Scientist: Here are the two chains, each numbered sequentially from its first residue. The target is UPF0179 protein DRN99_00975, from a Thermoproteota archaeon.
Target sequence: MGKVTLIGKLQARVGWEFIFLGEATACKRCRLRAVCVESLQPERRYTIKNVKRRVFKCQLHGEVVAVEVEPSPLEVAMESRSVHEGAVTQFIEQNCGIACWNKSLCKPVGLPSGTKVKVESDLGEIDCPLGRNLRKCRVIPL
The binder is a nanobody.
Starting binder sequence: QVQLQESGGGLVQAGGSLRLSCAASGSIPNLDTMGWYRQAPGKQREFVAISLDDLLFYAGSVKGRFTISRDNAKNTVYLQMNSLEPEDTAVYYCNVGVGYGDYWGQGTQVTVSA
What does the site on the target look like?

Colleague: It is a greasy patch ringed by charge. Target residues Val4, Leu6, Leu32, Val35 and Phe56 supply the greasy part. Target Arg31, Lys52, Arg54 and Lys57 make the surroundings mostly basic, with target Glu38 as an acidic exception. Every structure here, and every gain, loss or tie, is a calculated estimate, not a measurement.

Scientist: Take the CDR3 loop first. What does tyrosine 100 to alanine do?

Colleague: Predicted affinity falls, so the working design stays as it is. The binder's Tyr100 lies against target Lys57 and Cys58. With Ala100, the model finds no placement it can trust. A likely reason is size: alanine is too small to replace the tyrosine ring's contact surface.

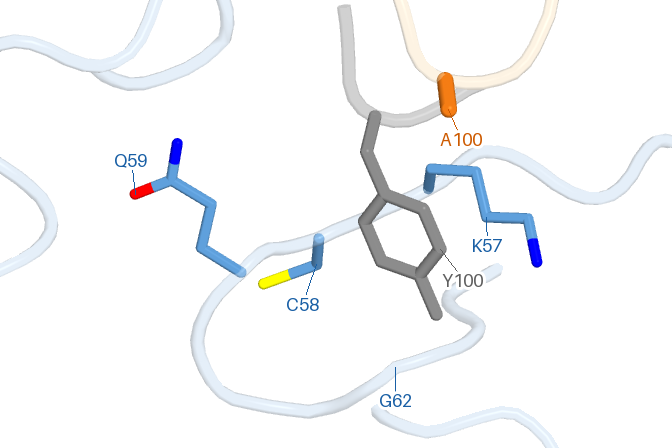
Tyrosine 100 to alanine, with the old side chain in gray, the new one in orange and target residues Lys57, Cys58, Gln59 and Gly62 in blue. Dashes in these pictures mark polar contacts in a single prediction; the discussion ignores those that don't recur across predictions.

Scientist: Next, a triple mutant: threonine 33 to leucine in CDR1, leucine 52 to phenylalanine in CDR2 and glycine 99 to tryptophan in CDR3.

Colleague: It is far inferior by the score, and none of it is kept. In the working design, the binder's Thr33 hydrogen-bonds to target Arg31 and touches target Phe56. Leu52 sits among target Leu6, Leu32, Val35 and Phe56, and the backbone of Gly99 hydrogen-bonds to target Arg31. The mutant has no reliable pose. All three new side chains are larger, so crowding is plausible, but the blame can't be divided among them.

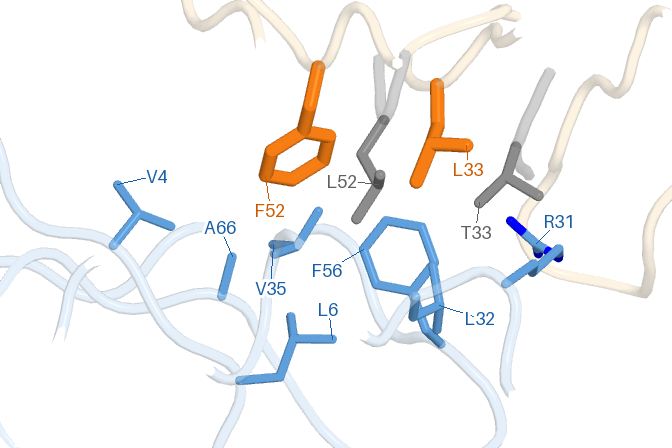
Threonine 33 to leucine and leucine 52 to phenylalanine, near target residues Val4, Leu6, Arg31, Leu32, Val35, Phe56 and Ala66.

Scientist: What about position 52 alone, leucine 52 to lysine?

Colleague: The calculation strongly disfavors it, and Leu52 remains. That leucine fills the greasy pocket formed by target Leu6, Leu32, Val35 and Phe56. Once lysine takes its place, the predicted complex loses any dependable arrangement. Presumably a charged side chain is a poor match for such nonpolar surroundings.

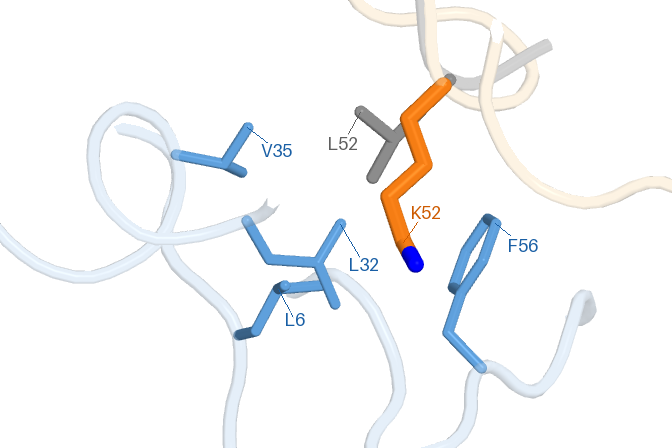
Leucine 52 to lysine, with the variant laid onto the earlier design's pose, near target residues Leu6, Leu32, Val35 and Phe56.

Scientist: Now three together: aspartate 53 to glutamate and phenylalanine 57 to isoleucine, both in CDR2, with glycine 97 to asparagine in CDR3.

Colleague: Predicted affinity is essentially unchanged, and the working design is not replaced. The binder's Asp53 forms a salt bridge with target Arg54, whereas Glu53 hydrogen-bonds to that arginine's backbone. Phe57 rests on target Val4 and Val35, while Ile57 meets Val4 and Glu38. Asn97 gains contact with target Arg31, which Gly97 only grazes. Elsewhere, the binder's Asp32 picks up a salt bridge with target Arg54, but Thr33 and Tyr37 lose their hydrogen bonds to target Arg31. Gains and losses may simply offset each other; no single substitution can be judged.

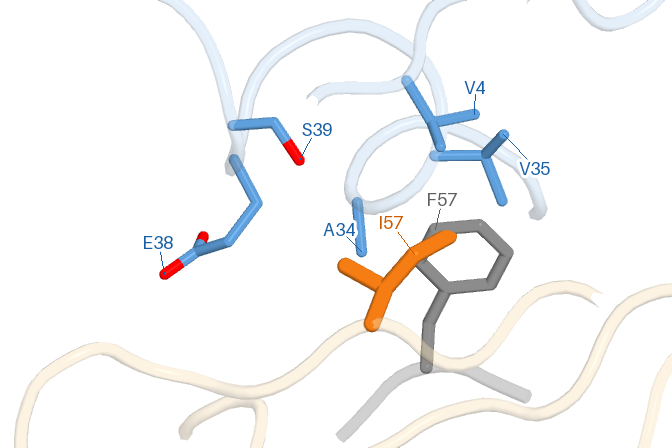
Phenylalanine 57 to isoleucine, near target residues Val4, Ala34, Val35, Glu38 and Ser39.

Scientist: And valine 98 to arginine, in CDR3?

Colleague: This mutant is superior by the score, so Arg98 is carried forward. The contacts don't say why. Val98 just skims target Arg31, and so does Arg98. Placing one positive charge near another isn't an obvious way to gain affinity, so the improvement remains unexplained.

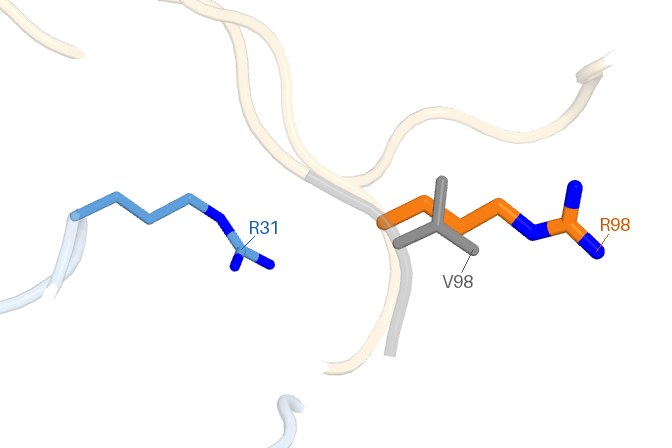
Valine 98 to arginine, near target residue Arg31.

Scientist: Beside it, what does glycine 99 to serine do?

Colleague: Predicted affinity falls sharply, and Gly99 stays. Its backbone hydrogen-bonds to target Arg31, and with Ser99 the model can't place the binder with confidence. Serine adds only a small side chain, so the likely inference is that there is little spare room here.

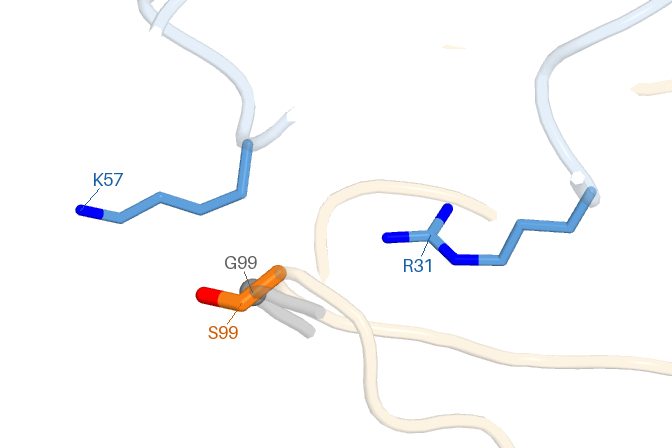
Glycine 99 to serine, near target residues Arg31 and Lys57.

Scientist: Back in CDR2, how does aspartate 54 to glutamate fare?

Colleague: It comes out level by the score, so the working design keeps Asp54. Neither the binder's Asp54 nor Glu54 holds a steady contact with the target. The charge is also the same, so a neutral result is unsurprising.

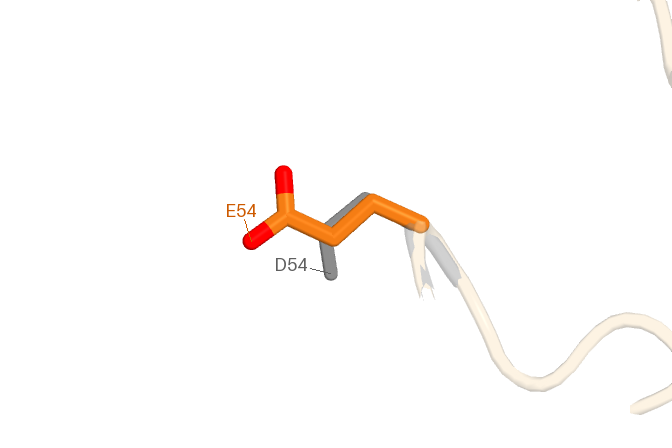
Aspartate 54 to glutamate, with no target residue close enough to be drawn.

Scientist: Another triple: aspartate 32 to serine in CDR1, aspartate 53 to glycine in CDR2 and arginine 98 to glutamine in CDR3.

Colleague: The calculation disfavors it by a wide margin, and all three original residues stay. The binder's Asp32 forms a salt bridge with target Arg31 and touches target Phe56. Asp53 pairs with target Arg54, and Arg98 only brushes Arg31. No trustworthy pose survives. Removing two negative charges that face arginines probably hurts, though the mutant doesn't separate their effects from that of position 98.

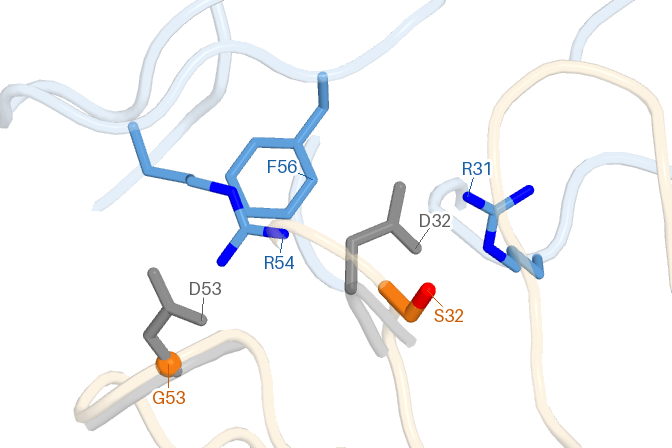
Aspartate 32 to serine and aspartate 53 to glycine, with the variant laid onto the earlier design's pose, near target residues Arg31, Arg54 and Phe56.

Scientist: Then three neighbors in CDR2: leucine 52 to aspartate, aspartate 53 to asparagine and leucine 55 to phenylalanine.

Colleague: Far inferior by the score; the working design is untouched. Here the binder settles in a different pose. Asp52 leaves the greasy pocket and barely meets target Gln11 and His61. Asn53 lies on target Leu60 instead of pairing with Arg54. Phe55 gives up Leu55's contact with target Lys52 and lands among target Ile7, Phe18, Phe20 and His61. A charged aspartate seems ill-suited to the original pocket, but the shift belongs to the whole set.

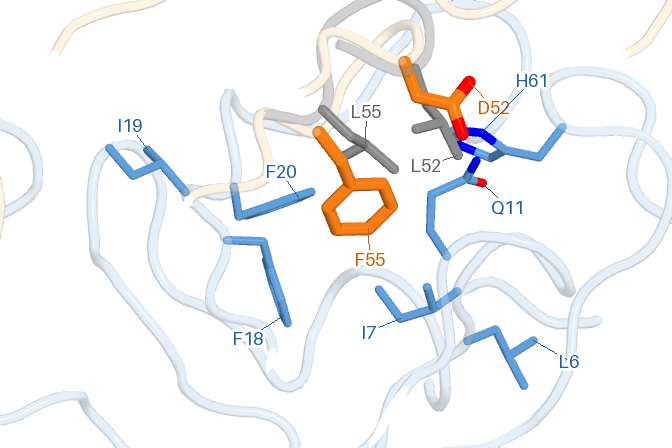
Leucine 52 to aspartate and leucine 55 to phenylalanine, with the old binder laid onto the new pose, near target residues Leu6, Ile7, Gln11, Phe18, Ile19, Phe20 and His61.

Scientist: What of isoleucine 28 to threonine and threonine 33 to serine, both in CDR1, with glycine 101 to glutamate in CDR3?

Colleague: Predicted affinity rises by a large margin, and all three substitutions join the working design. Position 28 has no steady target contact before or after. Ser33 keeps the hydrogen bond to target Arg31 but drops Thr33's contact with Phe56. Gly101 loses its backbone hydrogen bond to Arg31, and Glu101 merely grazes that residue. Meanwhile, the binder's Asp32 now also bridges to target Arg54, and Phe47 reaches target Glu38. An added negative charge near a basic site may help, but the gain can't be credited to one substitution.

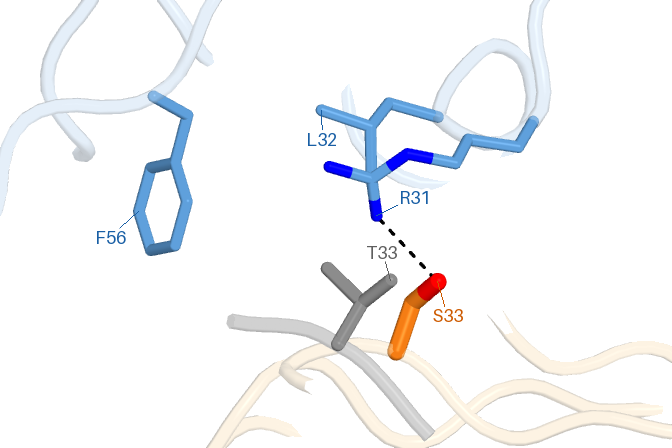
Threonine 33 to serine, near target residues Arg31, Leu32 and Phe56.

Scientist: On that background, try aspartate 32 to threonine in CDR1 with leucine 52 to phenylalanine and phenylalanine 57 to histidine in CDR2.

Colleague: Strongly disfavored by the calculation, so nothing changes. The binder's Asp32 bridges to target Arg31 and Arg54, Leu52 occupies the greasy pocket, and Phe57 covers target Val4 and Val35. The mutant offers no credible pose to compare. Losing the acid opposite two arginines is a plausible part of the problem, but only a part.

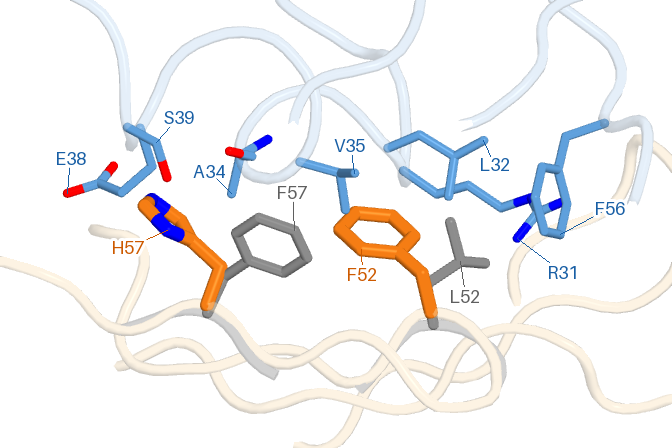
Leucine 52 to phenylalanine and phenylalanine 57 to histidine, with the variant laid onto the earlier design's pose, near target residues Arg31, Leu32, Ala34, Val35, Glu38, Ser39 and Phe56.

Scientist: And leucine 31 to isoleucine in CDR1, aspartate 54 to glutamate in CDR2 and glutamate 101 to alanine in CDR3?

Colleague: Predicted affinity falls, and the working design holds. The direct changes look minor: Ile31 grazes target Arg54, Glu54 still has no steady contact, and position 101 only skims target Arg31 either way. Elsewhere, the binder's Asp32 loses its salt bridge with target Arg54, and Phe47 loses target Glu38. Removing Glu101's negative charge could contribute, but it is not isolated here.

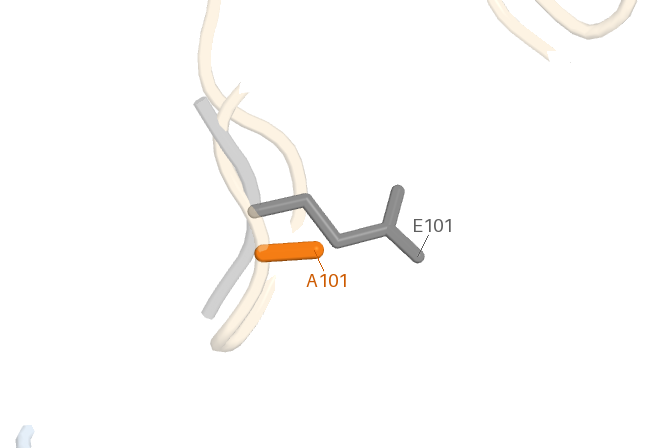
Glutamate 101 to alanine, with no target residue close enough to be drawn.

Scientist: Does leucine 52 to phenylalanine behave differently by itself?

Colleague: It is still far inferior by the score, and Leu52 stays. Phe52 touches the same target residues as leucine does: Leu6, Leu32, Val35 and Phe56. However, the binder's Asp32 loses its bridge to target Arg54, and Asp102 loses contact with target Arg31. The bulkier ring may fit only by disturbing its surroundings.

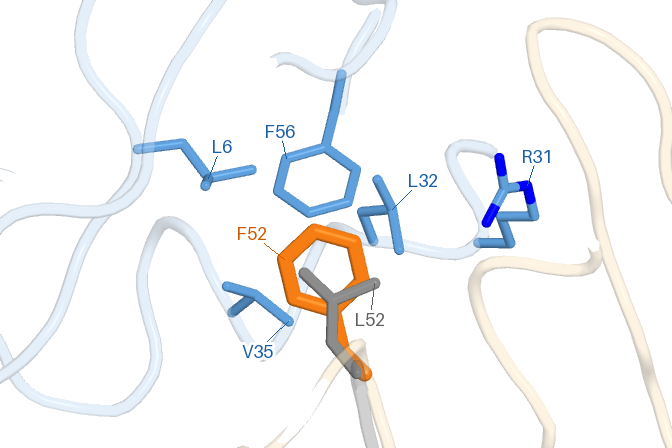
Leucine 52 to phenylalanine, near target residues Leu6, Arg31, Leu32, Val35 and Phe56.

Scientist: Then a side chain of leucine's own size, leucine 52 to isoleucine?

Colleague: That is disfavored too, though less severely, and leucine remains. Ile52 keeps target Val35 and Phe56 but loses Leu6 and Leu32. The Asp32 bridge to target Arg54 also disappears, despite new hydrogen bonds from the binder's Leu31 and Tyr37. Isoleucine is just as greasy, so its different branching probably fills the pocket less well.

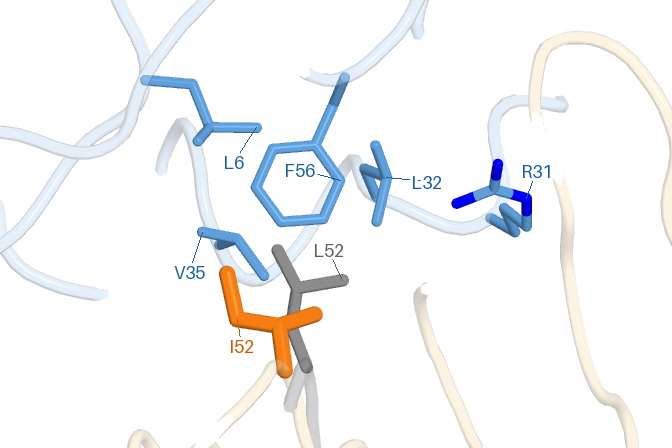
Leucine 52 to isoleucine, near target residues Leu6, Arg31, Leu32, Val35 and Phe56.

Scientist: At the edge of CDR2, what about alanine 59 to valine?

Colleague: The score hardly moves, so Ala59 is retained. Both side chains only skim target Glu38. A little extra nonpolar bulk at so slight a contact seems to matter little.

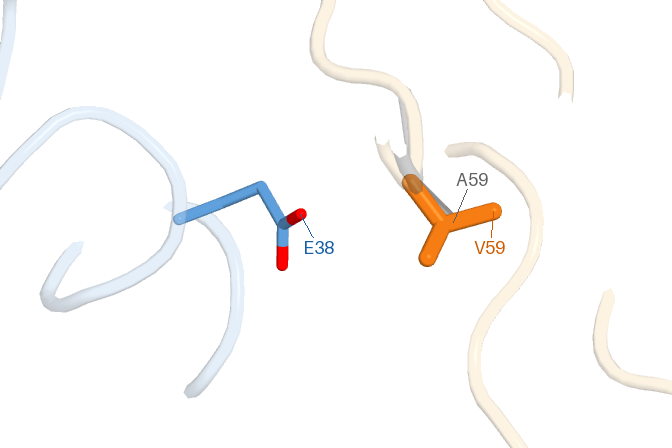
Alanine 59 to valine, near target residue Glu38.

Scientist: So which design stands as the best?

Colleague: The one carrying isoleucine 28 to threonine, threonine 33 to serine, valine 98 to arginine and glycine 101 to glutamate. It is far superior to the start by the score, with moderate confidence in its predicted interface.
Final binder sequence: QVQLQESGGGLVQAGGSLRLSCAASGSTPNLDSMGWYRQAPGKQREFVAISLDDLLFYAGSVKGRFTISRDNAKNTVYLQMNSLEPEDTAVYYCNVGRGYEDYWGQGTQVTVSA

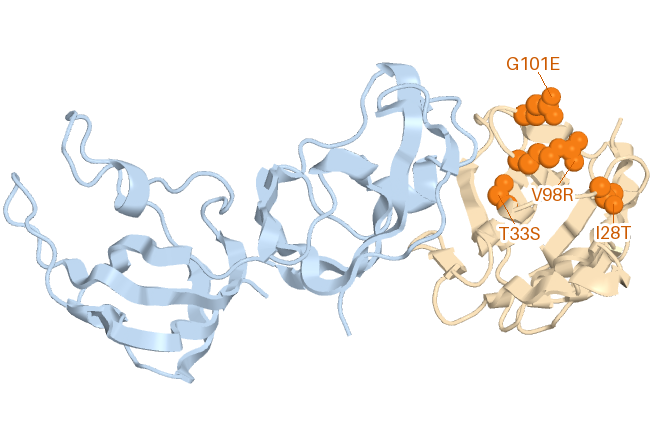
The whole final complex, with the target in pale blue, the binder in pale orange and the side chains that differ from the start as orange spheres.

Scientist: What does this target want from a binder?

Colleague: The predictions favor a leucine at binder position 52, in the greasy pocket; lysine, phenylalanine and isoleucine each lose ground there on their own. They also favor Gly99, where even serine is costly, and a large aromatic at position 100, since alanine falls short.

Acids at positions 32 and 53 suit target Arg31 and Arg54. The evidence is less direct, because those positions change only in combinations, and glutamate at 53 appears in a neutral one. Position 57 favors a nonpolar side chain, with the same caution. Serine at 33 and glutamate at 101 belong to a strongly favored set, but their separate contributions are unknown. Arg98 helps alone, for reasons the contacts don't reveal.

Positions 54 and 59 tolerate the small changes tried. What to avoid is charge or extra bulk at position 52, added side chains at 99, and giving up the acids that face the target's arginines.